Side-chain replacements in a minibinder against citrate lyase holo-[acyl-carrier protein] synthase

The target is citrate lyase holo-[acyl-carrier protein] synthase from Endozoicomonas.

Target sequence: MSRVTLQDMLQARDWRREQQQRMLKQHGGSLISFTINMPGDVKDCYASRVAFEQGLKAVQTLLGKKDWQCLDTLTERKATGPLALMALAQPDTTVVKQAMIELENEHPLGRLFDLDVLDRDGRILSRKEFGAPVRKCLLCHLDAVICARSQQHDIQQLRTHIHELVMSQQTTVDE

Starting binder sequence: QFKSLYEVMELPAQRNMSSAEEIKAVREFFEEQGVEDVDAEVEKVMQRLMQGEPYGDVIEEEYFQ

Predicted complex (target, then binder):
């Protein structure tokens, strides 16, 4: 798998931002921006691909259950990692963000999901505004920020755990 | 007034910044700290952030011992 540079990632983020602005201007509702949290400089790997496909399926299932019409979808699978943008007819970004937070908390791979919700002005709604608890470390019970600050786990240890977590879910998802 | 880079980068409006705007904010932070080689420090922080390290922890370890 290809290593990405800082410039590769900055260009990908700028391109994503441009697509977000374009889709919000075109559709005017809520926008879901979905990426995968993958530590290290290999962003496109088996684990991130599996997590992305499971997360995308879970989001699409949730939208159907909520009867939230998806007006437009853009997906990209590049070395800089997978991306999905989903423009919704649902204009209430608050209920959309709450549902995304719940999905992140409840899905077995939800700790790998980064589900942003943008309003029509392009503002990204934060978990803090919804009183959601901070994320926990993948490997221990500490808050993720505290665990990273104390350097309890290195990048390779995190990547190995993510691979194992994803592999354990493949037999369940294949059902 | 000194603020952690983590607080600057966590603001909702700044999460949707262009790359140029983000680098400028990080550069201004280091300029306020009075570091000798601003460009080198910006590059180092941005590389570590790309690797998935939290913004605030990187800055605090290096400048707020």
């Amino acid at each position: 798998m290809s290593r990405v540079t800082l410039q590769d990632m900055l260009q990908a983020r700028d391109w994503r931002r441009e697509q977000q602005q374009r889709m919000l201007k075109q559709h005017g509702g809520s926008l879901i921006s979905f990426t995968i949290n993958m530590p290290g400089d290999v962003k496109d790997c088996y684990a991130s691909r599996v997590a992305f496909e499971q997360g995308l399926k879970a989001v699409q299932t949730l939208l159907g259950k909520k009867d939230w019409q998806c007006l437009d979808t853009l997906t990209e699978r590049k070395a800089t990692g997978p991306l999905a943008l989903m423009a919704l007819a649902q204009p209430d970004t608050t209920v959309v963000k709450q549902a995304m937070i719940e999905l992140e908390n409840e899905h077995p791979l939800g700790r790998l999901f980064d589900l942003d919700v943008l309003d029509r002005d392009g503002r990204i709604l934060s978990r803090k505004e919804f009183g959601a608890p901070v994320r926990k470390c993948l490997l221990c019970h500490l808050d993720a920020v505290i665990c990273a600050r104390s350097q309890q786990h290195d990048i390779q240890q995190l990547r190995t755990h993510i691979h194992e977590l994803v592999m354990s879910q493949q037999t369940t998802v294949d059902e | 007034q000194f603020k952690s880079l983590y607080e600057v980068m966590e603001l909702p409006a700044q999460r949707n910044m262009s790359s140029a705007e983000e680098i400028k904010a990080v550069r201004e932070f280091f300029e306020e700290q009075g570091v000798e080689d601003v460009d080198a420090e910006v590059e180092k922080v941005m590389q570590r952030l790309m690797q998935g390290e939290p913004y605030g922890d990187v800055i605090e370890e290096e400048y707020f011992q």

However plausible they seem, all structures and binding effects here are computed predictions, not measurements.

1. Should p.Ser19Tyr/p.Met50Tyr be considered a gain-of-binding variant of the starting design, the first incumbent? Result: No, it is predicted to lose a great deal of binding. In the incumbent, Ser19 in helix 2 hydrogen-bonds to target Asp14 and the backbone of target Leu10, while Met50 in helix 3 rests against target Leu6, Met9 and Asp41. The variant has no reliable docked structure. Either ring could crowd its site.

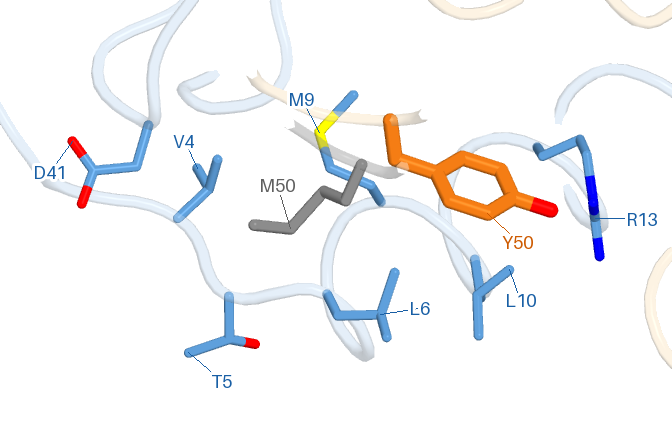
The p.Met50Tyr site near target Leu6, Met9 and Asp41, with the old side chain gray, the new one orange and target residues blue. Each close-up shows one of several predicted models, with close polar atoms joined by dashes; the text counts only contacts that most of the models share.

2. Can you tell me, please, whether binding gets worse or better with p.Glu22Asp/p.Pro54Ile? Result: Worse, most likely. Glu22 in helix 2 forms a salt bridge with target Arg13, and the loop residue Pro54 touches target Ala148. Aspartate may be too short for the bridge, and isoleucine may loosen the loop, but the variant cannot be placed with confidence and neither replacement is isolated.

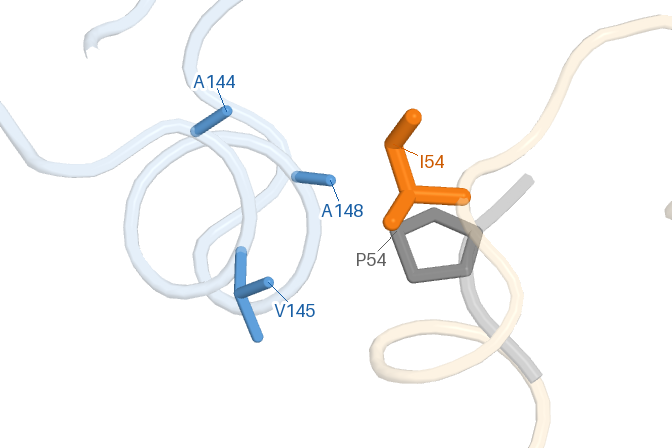
The p.Pro54Ile replacement, overlaid on the earlier pose, near target Ala144, Val145 and Ala148.

3. Does p.Arg15Tyr strengthen how the binder holds onto the target? Result: No, predicted binding gets weaker. Arg15 in helix 1 pairs with target Asp116 and leans on target Ile124. Tyrosine cannot supply that salt bridge, which may matter in this incumbent, and no dependable pose emerges.

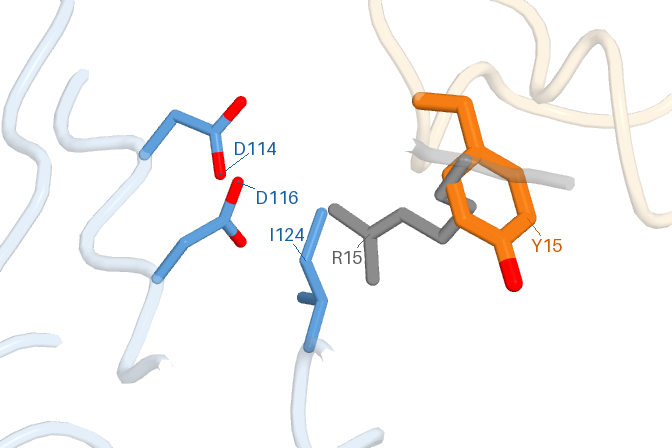
The p.Arg15Tyr replacement, overlaid on the earlier pose, near target Asp114, Asp116 and Ile124.

4. Any binding benefit from p.Met46Ala/p.Glu60Leu? Result: None. It's a large predicted liability. Met46 in helix 3 lies against target Leu6, whereas Glu60 in helix 4 has no lasting target contact. The variant's placement is uncertain. Shrinking methionine probably strips hydrophobic cover from Leu6, though the binder's new Leu60 could contribute too.

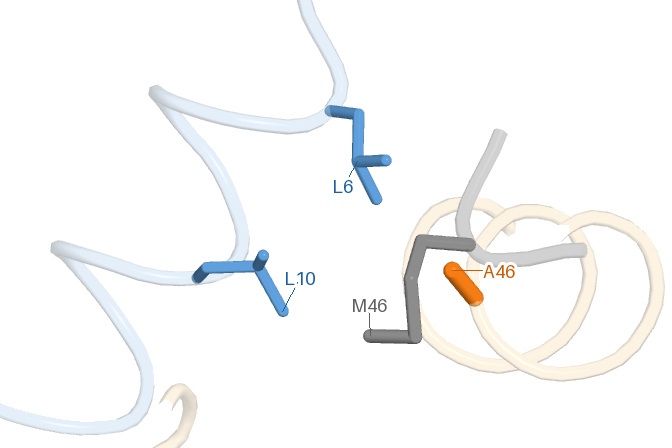
The p.Met46Ala site beside target Leu6 and Leu10.

5. Should p.Ser19His be considered a gain-of-binding variant? Result: No, it loses binding heavily in the prediction. This replacement alone leaves the binder without a credible pose. Serine's small hydroxyl side chain fits beside target Leu10 and Asp14, and an imidazole ring probably cannot make the same hydrogen bonds in that space.

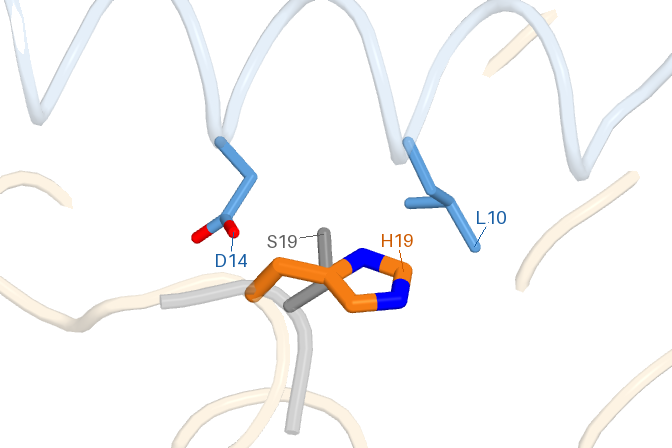
The p.Ser19His site beside target Leu10 and Asp14.

6. Does binding get worse or better with p.Ser19Asp/p.Met50Phe? Result: Much worse, most likely. No trustworthy complex is obtained. Aspartate at binder position 19 would bring a negative charge up to target Asp14, and phenylalanine is less pliable than methionine against target Leu6 and Met9. Since changing Ser19 alone can be so damaging, the ring's own effect remains unknown.

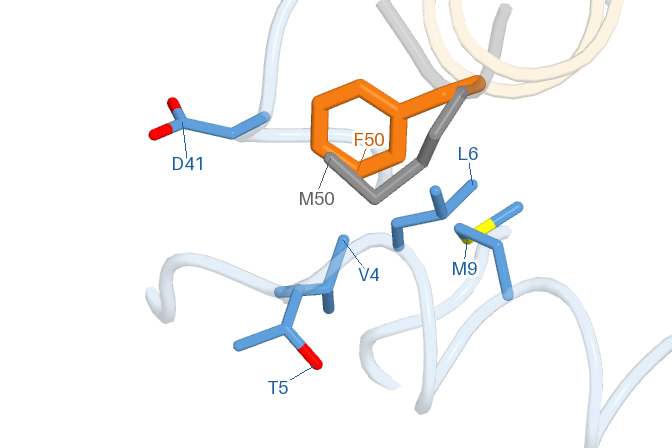
The p.Met50Phe site near target Leu6, Met9 and Asp41.

7. Does p.Asn16His strengthen the binder's hold? Result: No, predicted binding gets far weaker. Asn16, in the loop after helix 1, nestles against target Arg17 and Ile124. It hydrogen-bonds to Arg17 through its backbone and also to the backbone of target Gly122. The histidine variant docks unreliably, suggesting that this niche needs the size and bonding pattern of a compact amide.

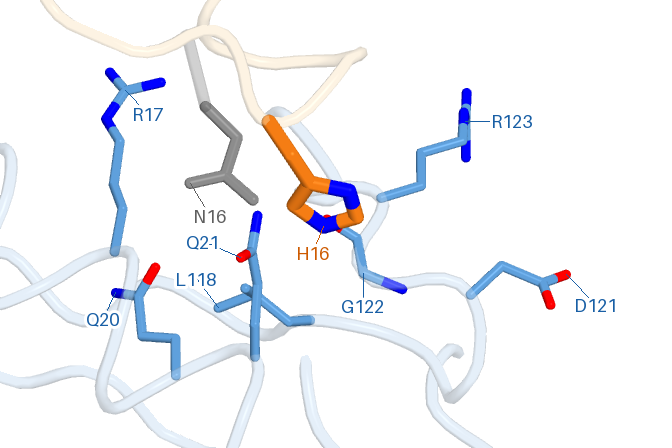
The p.Asn16His site among target Arg17, Gln20, Leu118 and Gly122.

8. Any binding benefit from p.Pro12Ser? Result: Yes, a large predicted benefit, and this design becomes the incumbent. Pro12 in helix 1 only grazes target Ile124 and Glu129, and serine makes no steady contact. The gains lie nearby: binder Gln14 forms a backbone-to-backbone hydrogen bond with target Ile124, while binder Ser18 touches target Arg17 and binder Glu21 forms a salt bridge with it. Removing proline's rigid ring plausibly lets this stretch settle against the target.

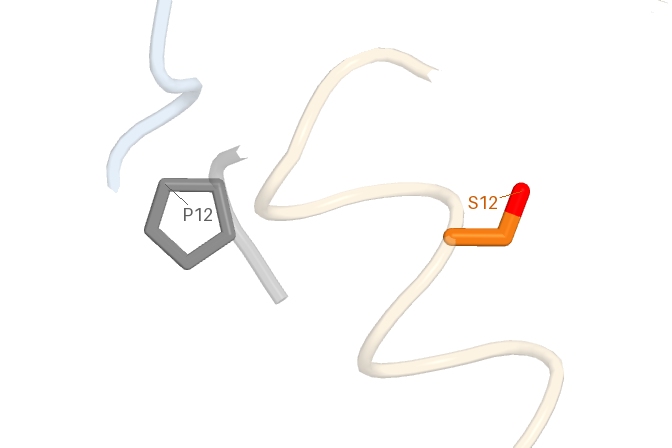
The p.Pro12Ser site, with the old binder overlaid on the new pose and no target residue close enough to draw.

9. Should p.Gln51Val be considered a gain-of-binding variant? Result: No, predicted binding is neutral, and the incumbent stays. At this helix 3 position, both residues touch target Gly40 and bond to it backbone to backbone, which may explain why the side chain matters little. Binder Met50 loses its contact with target Asp41 at no evident cost.

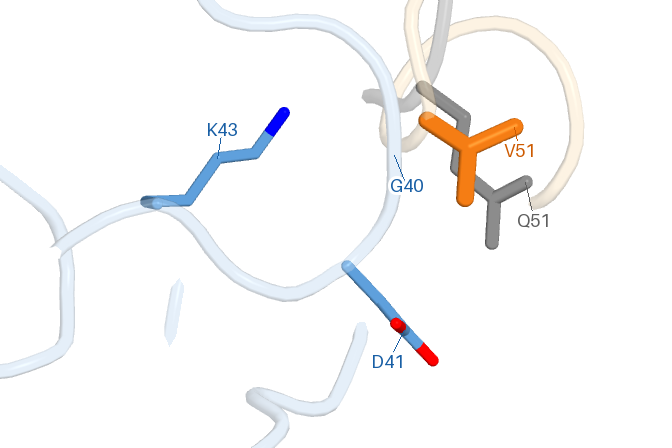
The p.Gln51Val site beside target Gly40, Asp41 and Lys43.

10. Can you tell me whether binding gets worse or better with p.Tyr6Arg/p.Arg15Gln? Result: Most likely neither. In helix 1, Tyr6 hydrogen-bonds to target Lys128, and arginine puts a like charge there instead. Binder Arg15, which in this incumbent lies near the positive target Arg123, becomes a neutral glutamine that only brushes it. One repulsion may offset the removal of another. Binder Met50 again leaves target Asp41.

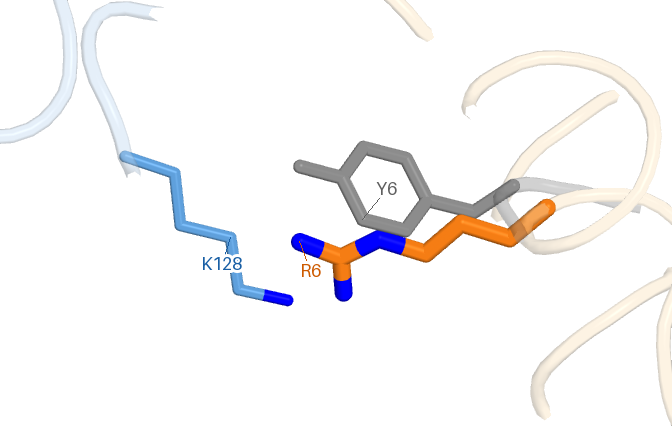
The p.Tyr6Arg site beside target Lys128.

11. Does p.Tyr6His/p.Arg15Phe strengthen the hold on the target? Result: No, modelled binding gets weaker. The binder adopts a different pose, with its His6 against target Leu6 and its Phe15 against target Ala148, Ile155 and Leu158. The hydrogen bond from position 6 to target Lys128 is gone. The new hydrophobic contacts apparently do not make up for abandoning the earlier arrangement.

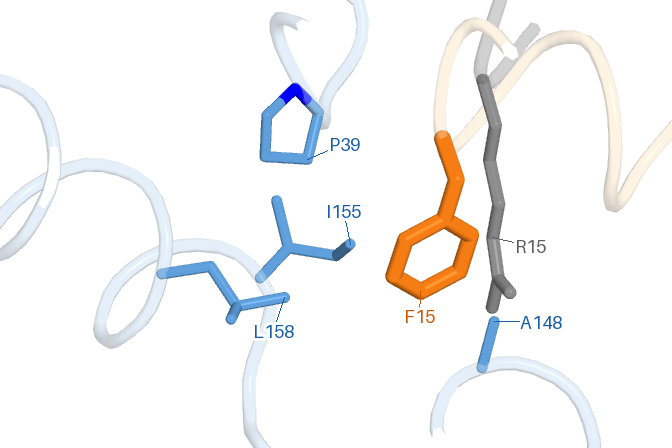
The p.Arg15Phe site near target Ala148, Ile155 and Leu158, with the old binder overlaid on the new pose.

12. Any binding benefit from p.Asn16Ser/p.Glu53Lys? Result: None. It's a severe liability in the prediction. The incumbent's Asn16 contacts target Arg17 and Ile124 and hydrogen-bonds to target Gln20, while its loop residue Glu53 has no persistent contact. The variant finds no convincing pose. Serine may be too short to fill asparagine's role, although the charge reversal cannot be excluded as a cause.

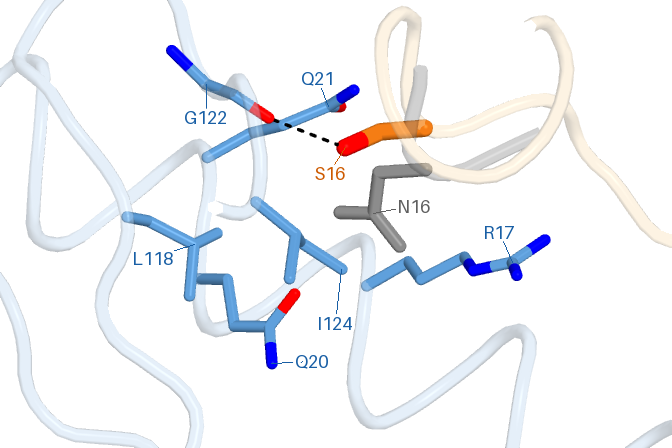
The p.Asn16Ser site near target Arg17, Gln20 and Ile124.

13. Should p.Gln47Leu/p.Pro54Phe be considered a gain-of-binding variant? Result: No, computed binding is neutral. Leucine in helix 3 meets target Leu6 as glutamine does, and neither residue at loop position 54 holds a steady contact here. Binder Val58 gains a contact with target Ala148, but the added hydrophobicity brings no clear advantage.

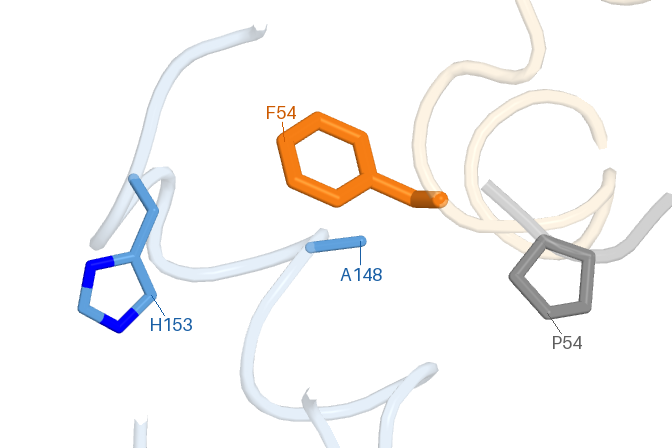
The p.Pro54Phe site near target Ala148 and His153, with the old binder overlaid on the new pose.

14. Is binding worse or better with p.Met17Tyr/p.Glu21Ala? Result: Far worse, most likely. The binder's loop residue Met17 only skims target Arg13 and Arg17, but Glu21 in helix 2 forms a salt bridge with the latter. No pose is well supported afterwards. Losing that charge pair is a reasonable explanation, though tyrosine's bulk could also interfere.

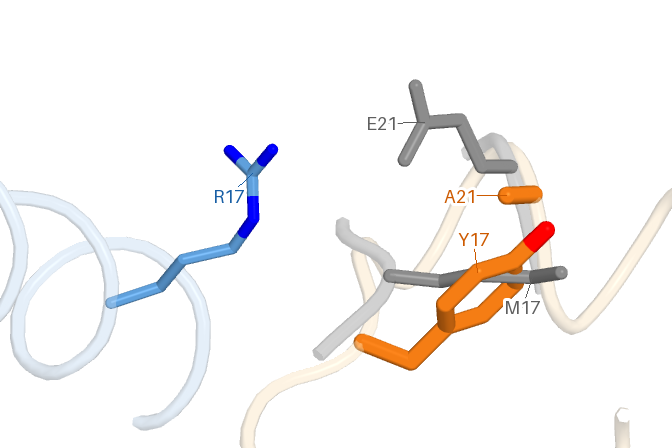
The p.Met17Tyr/p.Glu21Ala replacements, overlaid on the earlier pose, beside target Arg17.

15. Does p.Glu22Asp/p.Val58Ile strengthen the binder's hold? Result: No, predicted binding gets much weaker. The loop residue Val58 has no regular target contact, while Glu22 pairs with target Arg13. As in design 2, the aspartate variant cannot be docked reliably. The recurrence suggests that the bridge needs glutamate's extra carbon, although aspartate is never tried alone.

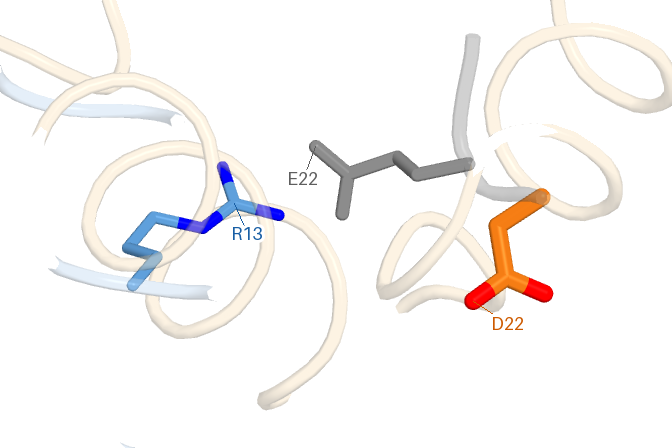
The p.Glu22Asp replacement, overlaid on the earlier pose, beside target Arg13.

16. Any binding benefit from p.Gln51Val/p.Ile59Asn? Result: Yes, a predicted benefit, and both replacements enter the new incumbent. Val51 keeps the backbone bond to target Gly40 and also touches target Asp41. The pose shifts: binder Met50 trades target Asp41 for Thr5, binder Glu53 meets target Ile155, and binder Tyr63 meets target Val145. Valine alone is neutral in design 9, so the gain seems to need Asn59, alone or in combination. Neither residue at loop position 59 makes a steady target contact, so its effect is presumably indirect.

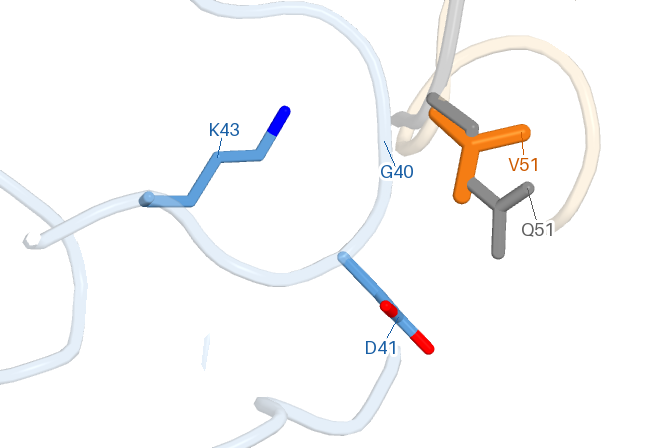
The p.Gln51Val site next to target Gly40, Asp41 and Lys43.

17. Should p.Gly52Asp/p.Asp57Glu be considered a gain-of-binding variant? Result: No, predicted binding is neutral. Of these loop residues, Asp52 touches target Ile155 more fully than glycine and makes a backbone bond with target Gly40, while position 57 moves from grazing target Arg149 to grazing Val145. In the shifted pose, binder Met50 gains target Leu10 and Arg13 but loses Thr5 and its bond to Lys43. Binder Val51 takes over from Gln47 against target Leu6. The exchanges appear to balance.

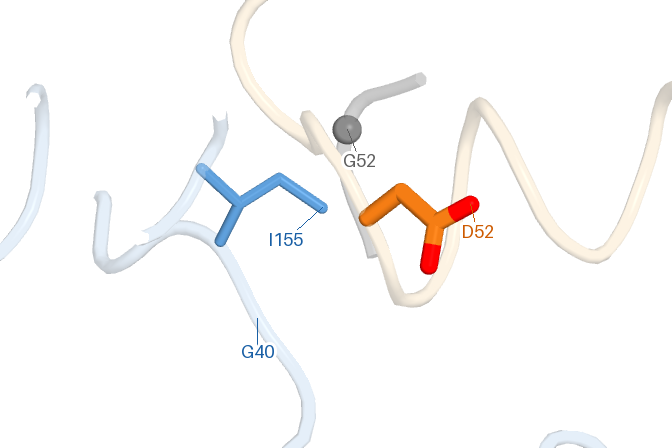
The p.Gly52Asp site near target Gly40 and Ile155.

18. Can you tell me, please, whether binding gets worse or better with p.Asn16Asp/p.Gln65Arg? Result: Much worse, most likely. Binder position 65 makes no steady contact either way. Asp16 keeps only a faint touch on target Arg17, losing asparagine's hydrogen bonds and its contact with target Ile124. The pose shifts, and binder Gln14, Ser18 and Gln47 lose their contacts too, despite gains at Met50 and Val51. Aspartate matches asparagine in size but lacks its side-chain hydrogen-bond donor, which may be decisive.

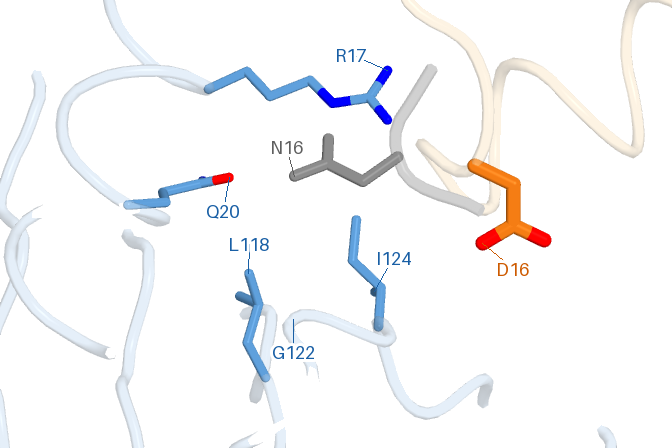
The p.Asn16Asp site near target Arg17, Gln20 and Ile124.

The best design overall is design 16, carrying p.Pro12Ser/p.Gln51Val/p.Ile59Asn. It has a confidently modelled interface and is predicted to bind far better than the start.

Final binder sequence: QFKSLYEVMELSAQRNMSSAEEIKAVREFFEEQGVEDVDAEVEKVMQRLMVGEPYGDVNEEEYFQ

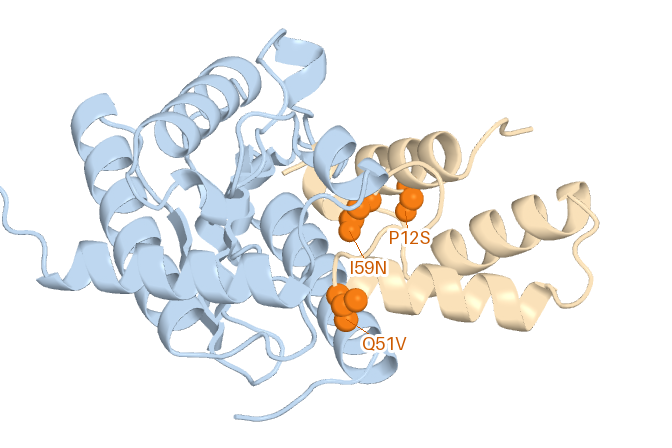
The whole final complex, with the target pale blue, the binder pale orange and side chains that differ from the start as orange spheres.

The predictions favor a precise polar fit along the target helix bearing Leu10, Arg13, Asp14 and Arg17. On the binder, that means a small hydroxyl at Ser19, a neutral amide at Asn16, and glutamates at 21 and 22 to reach the two arginines. Serine in place of proline at 12 is favored, apparently letting Gln14 bond to the backbone of target Ile124.

They also favor keeping the flexible, hydrophobic Met46 and Met50 against target Leu6, though neither is tested alone. Binder position 51 accepts glutamine or valine while its backbone bonds to target Gly40, and valine does best when paired with a polar Asn59.

The replacements to avoid are larger or charged residues at 19, histidine, serine or aspartate at 16, and aromatic rings at 15. On the weaker evidence of paired replacements, the predictions also disfavor shortening Glu21, Glu22 or Met46.